Mutating a nanobody against a Streptomyces winged helix-turn-helix regulator

The target was a winged helix-turn-helix transcriptional regulator from Streptomyces.

Target sequence: MIRMDVAQPPWRRIAAALEQRIADGTYASGSRLPGTVPLSVEFGVAPSTVAKAVQDLKRRGLVTASPGWGTFVV

Starting nanobody, numbered sequentially rather than by an antibody scheme: QVQLVESGGGLVQAGGSLRLSCAASGFTSPPKISAWYRQAPGKEREWVAAINRNQDNKKYADSVKGRFTISRDNAKNTVYLQMNSLKPEDTAVYYCYVLDYRIYWGQGTQVTVSA

This is the structural model for those sequences.
């Protein structure tokens, strides 16, 4: 199966990667998600791109924000 | 073997209602997150709604808020999507999704909303 290079925003690729890590337990339930800056270095993108990916995870109920404490895996 | 089987799709007139079911088998406990996605012809698959294991956290896409309700019956290991006030733009194949150790997808059920 040949995968076409469709015009997919980088934040979708990052969201999918983080989602897989949540599923397989790399990020355990109740644990803090790595911050935007460390993730931006890992993925080679701007921090705003990571923030958009994390916002998508929040919308879908995979993580929750706790003001002053960070973003946590559900 | 984990399996997700969607049912309840069909043809309905605008303004009507349908209830989708997703029966999950092969899990030893209720899944951590269950969700519905949909894909209309020529469009990317999009998230619709999600519910956690304890049913105390339900999330909806803006396009369906107030019209769709996600719920689950943990005794039957089944997740439901009650779709009210259906619009032609809700026409899509609806997919069940489970996140629990791995990501699992169902094969989809067609929903068609006629004007």
């Amino acid at each position: 199966m040949i995968r076409m290079d469709v015009a997919q925003p980088p934040w979708r690729r990052i969201a999918a990667a983080l989602e897989q890590r949540i599923a397989d337990g790399t990020y355990a339930s109740g644990s803090r998600l790595p911050g935007t800056v460390p993730l931006s270095v890992e993925f080679g993108v701007a921090p705003s791109t990571v923030a958009k990916a994390v916002q998508d995870l929040k919308r879908r109920g995979l993580v929750t924000a706790s003001p002053g404490w960070g973003t946590f895996v559900v | 073997q984990v399996q997700l089987v969607e049912s309840g799709g069909g043809l309905v007139q605008a303004g009507g209602s349908l209830r989708l079911s997703c029966a999950a088998s092969g899990f030893t406990s209720p899944p951590k997150i269950s969700a519905w996605y949909r894909q209309a012809p020529g469009k990317e698959r999009e998230w619709v709604a999600a519910i956690n294991r304890n049913q105390d956290n339900k999330k909806y896409a803006d396009s369906v808020k107030g019209r769709f309700t996600i719920s689950r019956d943990n005794a039957k290991n089944t997740v439901y999507l009650q779709m009210n006030s259906l619009k032609p733009e809700d026409t899509a194949v609806y997919y069940c999704y489970v996140l629990d150790y791995r990501i699992y997808w169902g094969q989809g059920t067609q929903v068609t909303v006629s004007a």

All structures and binding outcomes here are computed predictions, not measurements.

Trial 1. A50D put a carboxylate in the binder's CDR2, where Ala50 had only grazed the target's Arg60. The mutation was predicted to make a far looser binder than the parent sequence, meaning the best design so far, and it was dropped. The variant could not be placed reliably on the target. An aspartate near an arginine looks attractive, but there may have been too little room here to form a salt bridge or keep the charge solvated.

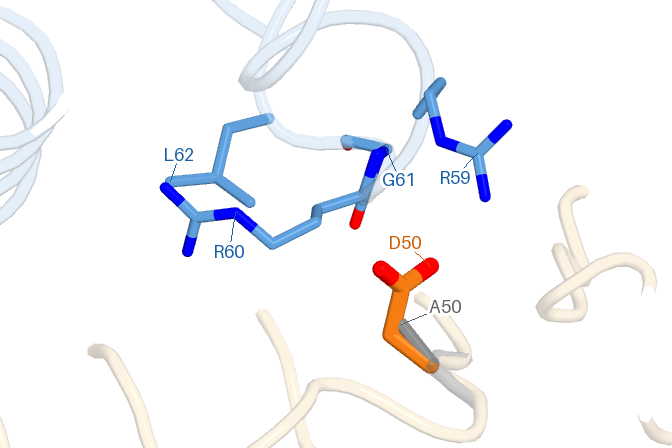
A50D, laid onto the parent's pose near target Arg59, Arg60, Gly61 and Leu62, with the old side chain gray, the new one orange and target residues blue. Only one of the repeated predictions is pictured each time, with dashes for its possible hydrogen bonds; only those that persist from model to model count as bonds in the text.

Trial 2. I33Y enlarged a CDR1 residue that had lightly brushed the target's Gly61 and Val74. With tyrosine in place, predicted affinity was higher, and this became the parent sequence. Tyr33 hydrogen-bonded to the backbone of target Arg60 and lay against Arg60, Gly61 and Leu62, where a helix runs into a loop. The ring probably covered surface that isoleucine could not reach, with the hydroxyl anchoring it. The gain came even though binder Lys32 lost its bond to the target's Val74 backbone and binder Leu99 lost contact with Leu62.

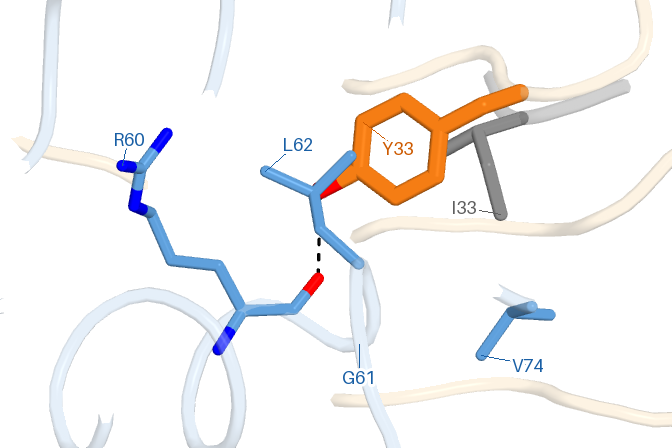
I33Y beside target Arg60, Gly61, Leu62 and Val74.

Trial 3. L99F/D100E changed neighboring residues in CDR3. Leu99 had rested against Ile22 and Ala23 on a target helix, while Asp100 had only skimmed Ala23. Predicted binding strength fell far below that of the parent sequence, which was retained. No trustworthy complex emerged. Phenylalanine may have been too bulky for the leucine's place against the helix, although the longer acid at 100 could also have contributed.

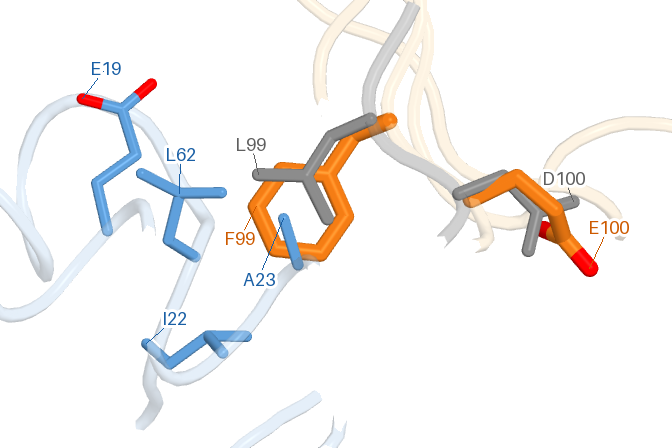
L99F/D100E with target Glu19, Ile22, Ala23 and Leu62.

Trial 4. K32R/K59L replaced lysines in CDR1 and CDR2. In the parent sequence, Lys32 hydrogen-bonded to the backbone of target Ile22, and Lys59 lay against target Gly61. The pair likely made the binder tighter, and both mutations were carried forward. Arg32 bonded to the backbones of both Ile22 and Val74 and leaned on the target's Ser29, whereas Leu59 made only glancing contact with target Arg59, Arg60 and Gly61. A guanidinium group can bridge separate carbonyls, which made arginine the more plausible source of the gain, but it was not tested alone.

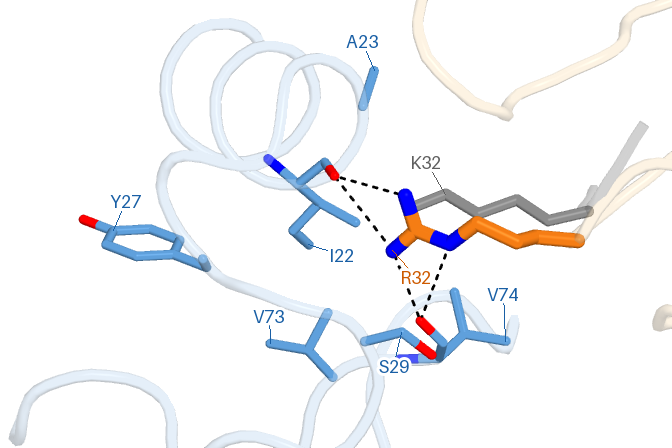
K32R among target Ile22, Ala23, Tyr27, Ser29, Val73 and Val74.

Trial 5. Y33K/Y97K exchanged tyrosines for lysines in CDR1 and CDR3. Tyr33 had covered the target's Arg60 to Leu62 and bonded to the Arg60 backbone, and Tyr97 had hydrogen-bonded to target Glu19. With these mutations, expected affinity was far lower, so neither was kept. The model found no dependable binding mode. Lysine might in principle have paired with Glu19, but flexible, charged chains were probably poor substitutes for rigid rings, and Lys33 would also have brought positive charge close to Arg60.

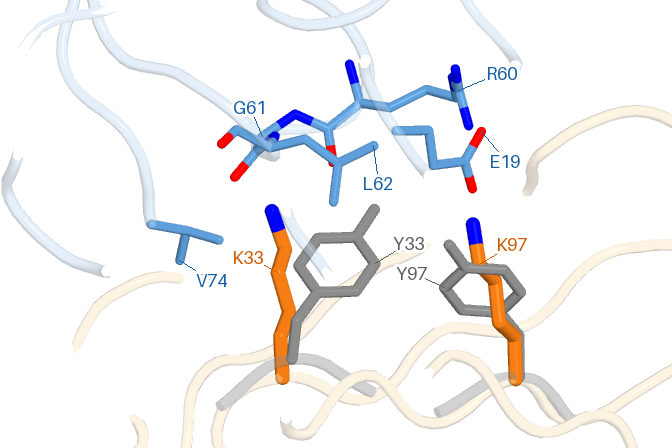
Y33K/Y97K, laid onto the parent's pose, with target Glu19, Arg60, Gly61, Leu62 and Val74.

Trial 6. Y97M/R102I made CDR3 more hydrophobic, replacing the tyrosine bonded to target Glu19 and an arginine in marginal contact with target Ala23. Binding appeared much weaker in the prediction than for the parent sequence, and the variant was set aside. Met97 had no bond to Glu19 and only brushed the target's Leu62, Ile102 sat against target Asp24, and binder Arg32 lost its bond to the Val74 backbone. A nonpolar contact with an aspartate was presumably little compensation for the lost hydrogen bonds.

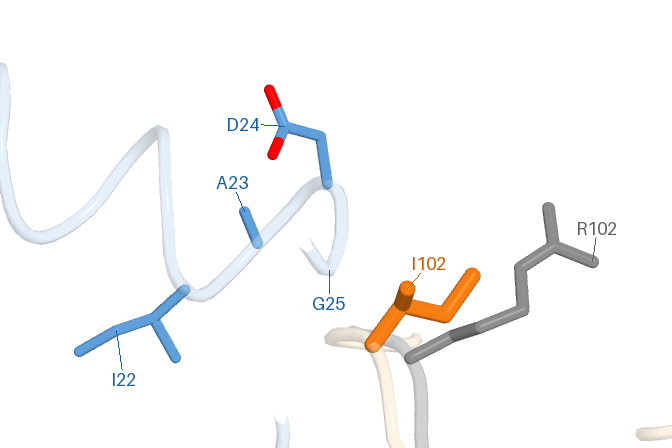
R102I near target Ile22, Ala23, Asp24 and Gly25, with the parent binder laid onto the new pose.

Trial 7. N52E/L99I altered Asn52 in CDR2, which had just reached the target's Val74, and Leu99, which had lain across target Ile22 and Ala23. The combination was predicted to loosen binding, and the parent sequence stood. Glu52 made fuller contact with Val74, while Ile99 held Ala23 but lost Ile22. Isoleucine branches closer to the backbone than leucine and may have fitted the helix less well. An acid against a valine could also have carried a cost.

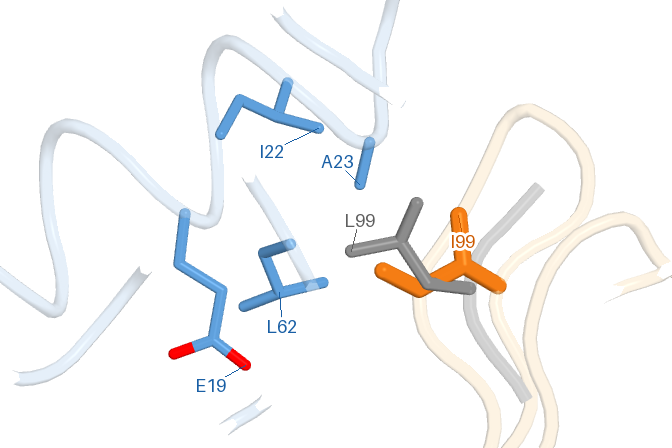
L99I facing target Glu19, Ile22, Ala23 and Leu62.

Trial 8. Y97F/L99F removed the hydroxyl through which Tyr97 bonded to target Glu19 and put a ring in place of the leucine on target Ile22 and Ala23. Once both were in the sequence, computed affinity dropped sharply, and they were discarded. The variant had no convincing docked position. Phe99 had now appeared twice with this result, consistent with crowding against the helix, though the missing hydroxyl could have been just as important here.

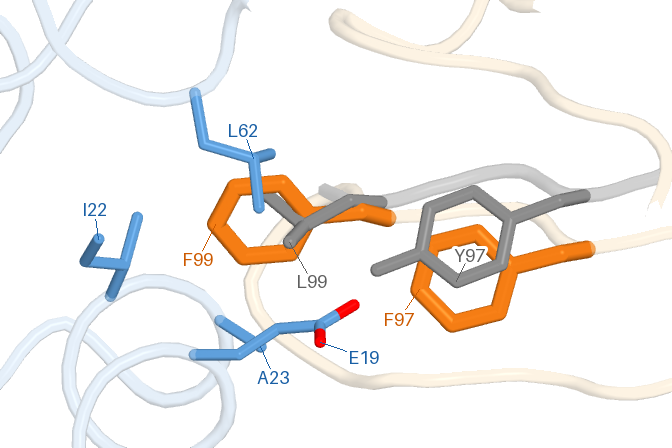
Y97F/L99F with target Glu19, Ile22, Ala23 and Leu62.

Trial 9. N52A/L59K trimmed the CDR2 asparagine that grazed target Val74 and restored the original lysine at binder position 59, where leucine had been loosely touching target Arg59, Arg60 and Gly61. Predicted binding strength rose above that of the parent sequence, and this variant took its place. Lys59 settled back against Gly61, and Ala52 remained at the fringe of Val74. The recovered contact may have helped, as may shedding a polar group beside a valine, but the contacts changed too little to tell which.

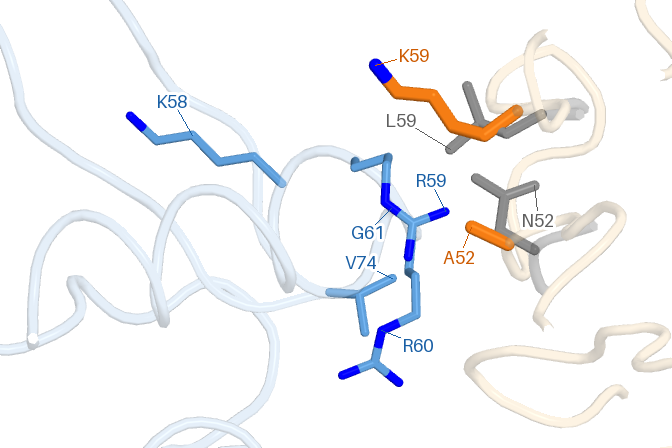
N52A/L59K near target Lys58, Arg59, Arg60, Gly61 and Val74.

Trial 10. K58I changed the binder's Lys58, a CDR2 residue with no persistent contact with the target. The mutation left the binder neither tighter nor looser in the prediction and was not adopted. Ile58 made no lasting contact either, so the position probably lay outside the interface, despite being next to Lys59.

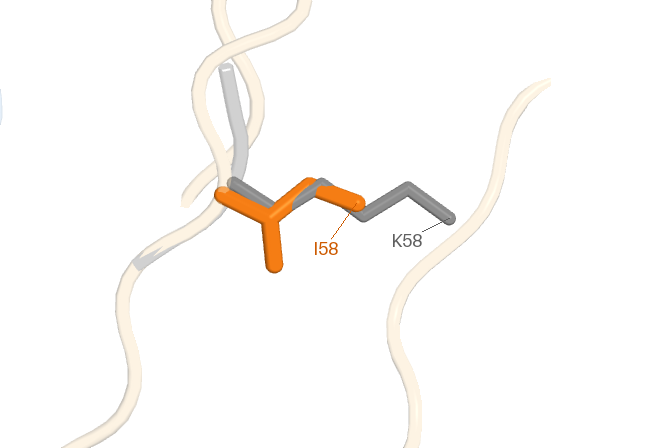
K58I in the binder, with no target residue close enough to be drawn.

Trial 11. R32Q/R102S replaced arginines in CDR1 and CDR3. Arg32 had bridged the backbones of target Ile22 and Val74 while lying against Ile22 and Ser29, and Arg102 had only skimmed target Ala23. Expected affinity was essentially unchanged, so the parent sequence stayed. Gln32 kept just the Val74 bond, Ser102 formed a main-chain hydrogen bond with Ala23, and binder Lys59 slipped off target Gly61. Either the gains and losses balanced, or a polar side chain reaching the Val74 backbone supplied most of what position 32 had to offer.

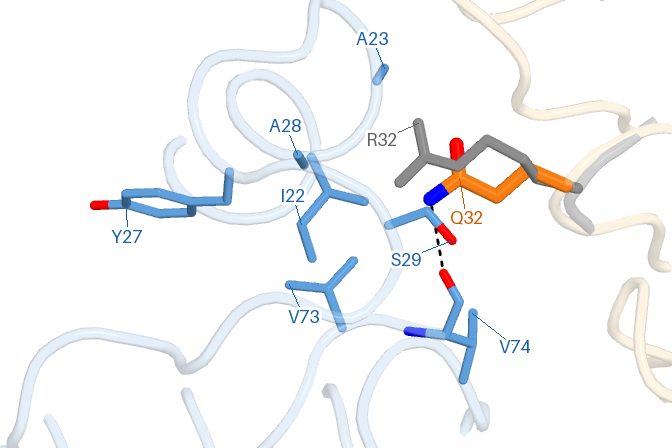
R32Q among target Ile22, Ala23, Tyr27, Ala28, Ser29, Val73 and Val74.

Trial 12. R32V/L99I put beta-branched residues in place of the arginine bonded to target Ile22 and Val74 and the leucine resting on Ile22 and Ala23. Modelled binding was weaker than for the parent sequence, and neither mutation was kept. Val32 touched Val74 but had no side-chain donor for hydrogen bonding, and Ile99 again reached only Ala23. Both positions had therefore let go of Ile22, a likely cause of the decline. Binder Arg102 gained the main-chain bond to Ala23, showing that this bond did not require serine.

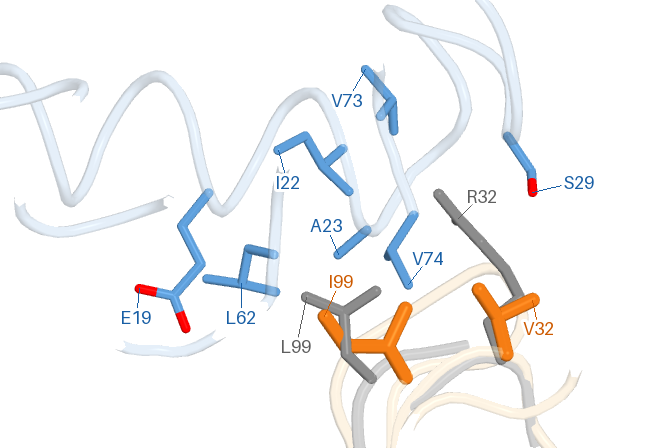
R32V/L99I with target Glu19, Ile22, Ala23, Ser29, Leu62 and Val74.

Trial 13. L99R/D100N introduced a positive charge where Leu99 had met target Ile22 and Ala23, and neutralized Asp100 at the edge of Ala23. These mutations likely made a far looser binder and were dropped. The model could not settle on a complex. The target's Glu19 was nearby, but the surface directly under position 99 was nonpolar and probably ill suited to a long, charged side chain. The effect of Asn100 could not be separated out.

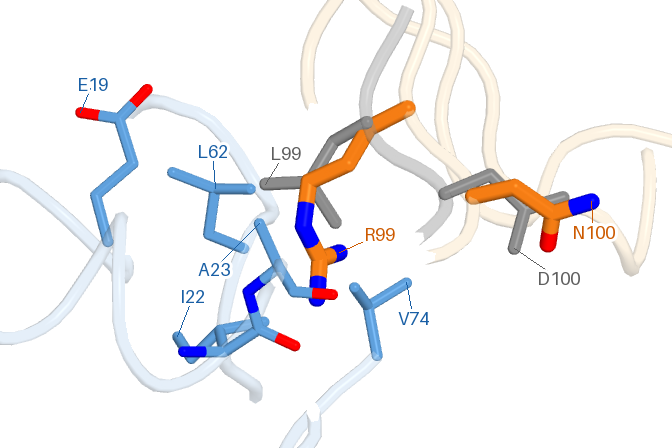
L99R/D100N, laid onto the parent's pose, with target Glu19, Ile22, Ala23, Leu62 and Val74.

Trial 14. Y97F/D100R removed the hydroxyl bonded to target Glu19 and reversed the charge of a residue that had grazed target Ala23. With this pair, predicted affinity was far lower, and the parent sequence was retained. Phe97 scarcely reached Glu19, and Arg100 stayed as peripheral as the aspartate had been. The main-chain bond to Ala23 also shifted from binder Tyr101 to Arg102. The lost Glu19 bond was the simplest explanation, since Leu99 was intact this time, but Arg100 may have disturbed the loop as well.

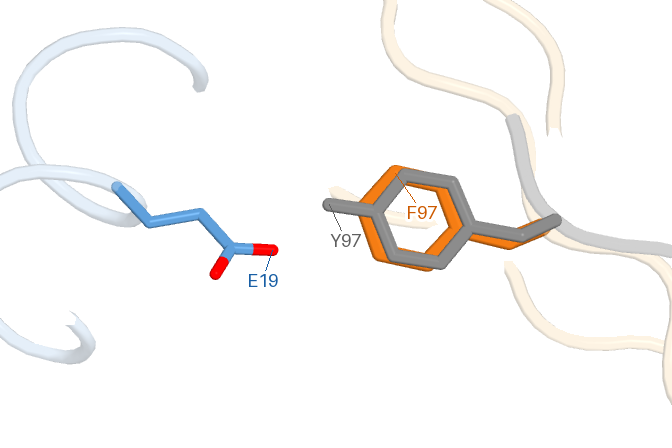
Y97F beside target Glu19.

Trial 15. Y97N/L99D placed small polar residues where Tyr97 had bonded to target Glu19 and Leu99 had covered target Ile22 and Ala23. Computed binding strength was far below that of the parent sequence, and the pair was rejected. No credible pose was obtained. Asparagine can donate a hydrogen bond but was probably too short to reach Glu19, while aspartate would have set a negative charge on a hydrophobic patch close to that same glutamate.

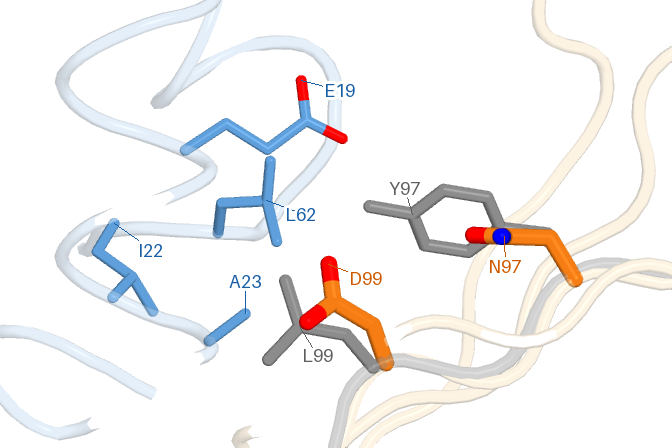
Y97N/L99D, laid onto the parent's pose, with target Glu19, Ile22, Ala23 and Leu62.

Trial 16. Y33P/L99D changed CDR1 and CDR3 together. Tyr33 had bonded to the target's Arg60 backbone and by now lay against Arg60, Gly61, Leu62 and Val74, while Leu99 sat on target Ile22 and Ala23. The mutations were predicted to loosen binding greatly and were not carried forward. The variant's position on the target was again uncertain. Proline offered neither the ring's reach nor its hydroxyl and may have distorted CDR1, and Asp99 presumably faced the same mismatch as before.

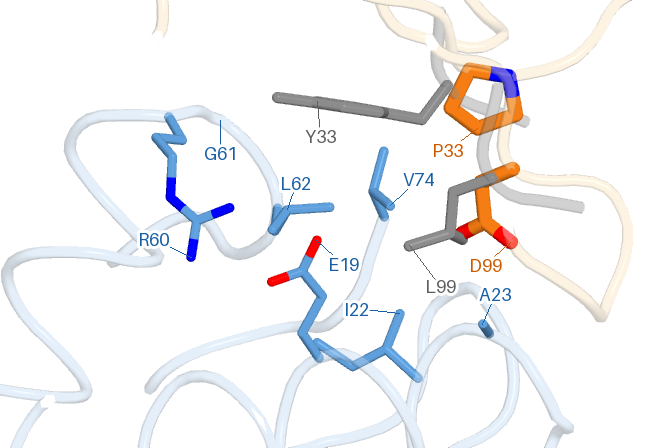
Y33P/L99D, laid onto the parent's pose, with target Glu19, Ile22, Ala23, Arg60, Gly61, Leu62 and Val74.

The best design was the one from trial 9, which differed from the start by K32R/I33Y/N52A. It was predicted to bind far better than the starting nanobody, with a confidently modelled interface.

Final sequence: QVQLVESGGGLVQAGGSLRLSCAASGFTSPPRYSAWYRQAPGKEREWVAAIARNQDNKKYADSVKGRFTISRDNAKNTVYLQMNSLKPEDTAVYYCYVLDYRIYWGQGTQVTVSA

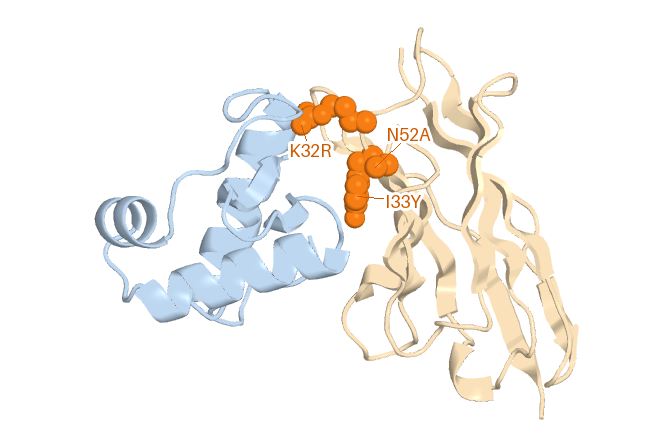
The whole final complex, with the target pale blue, the binder pale orange and the side chains that differ from the start as orange spheres.

Against this target, the predictions favored a binder that held both the helix carrying Glu19, Ile22 and Ala23 and the stretch from Arg60 to Leu62. On that helix, they favored tyrosine at binder position 97 to bond with Glu19 and leucine at 99 to cover Ile22 and Ala23. Every variant that changed either was predicted to bind less well, though each carried a second mutation. At the target's Arg60 to Leu62, they favored tyrosine at binder position 33, the only gain traced to a single mutation.

Binder position 32 seemed to want a long hydrogen-bond donor for the target's exposed backbone, with arginine retained and glutamine tolerated alongside R102S. Ala52 and Lys59 were favored as a pair, while binder position 58 appeared indifferent. The final interface also included contacts that were never mutated: framework Tyr37 bonded to target Arg60, Glu44 formed a salt bridge with target Arg12, and Trp47 lay against target Arg59 and Arg60. In CDR3, Tyr101 made a main-chain bond to Ala23, and Ile103 rested on Glu19 and Ala23.

The predictions argued against aspartate at binder position 50, against giving up the tyrosine at 33 or 97, and against charge, aromatic bulk or beta-branching at 99. Placing an opposite charge near a charged target residue was not enough, and fit to the local surface appeared to matter more.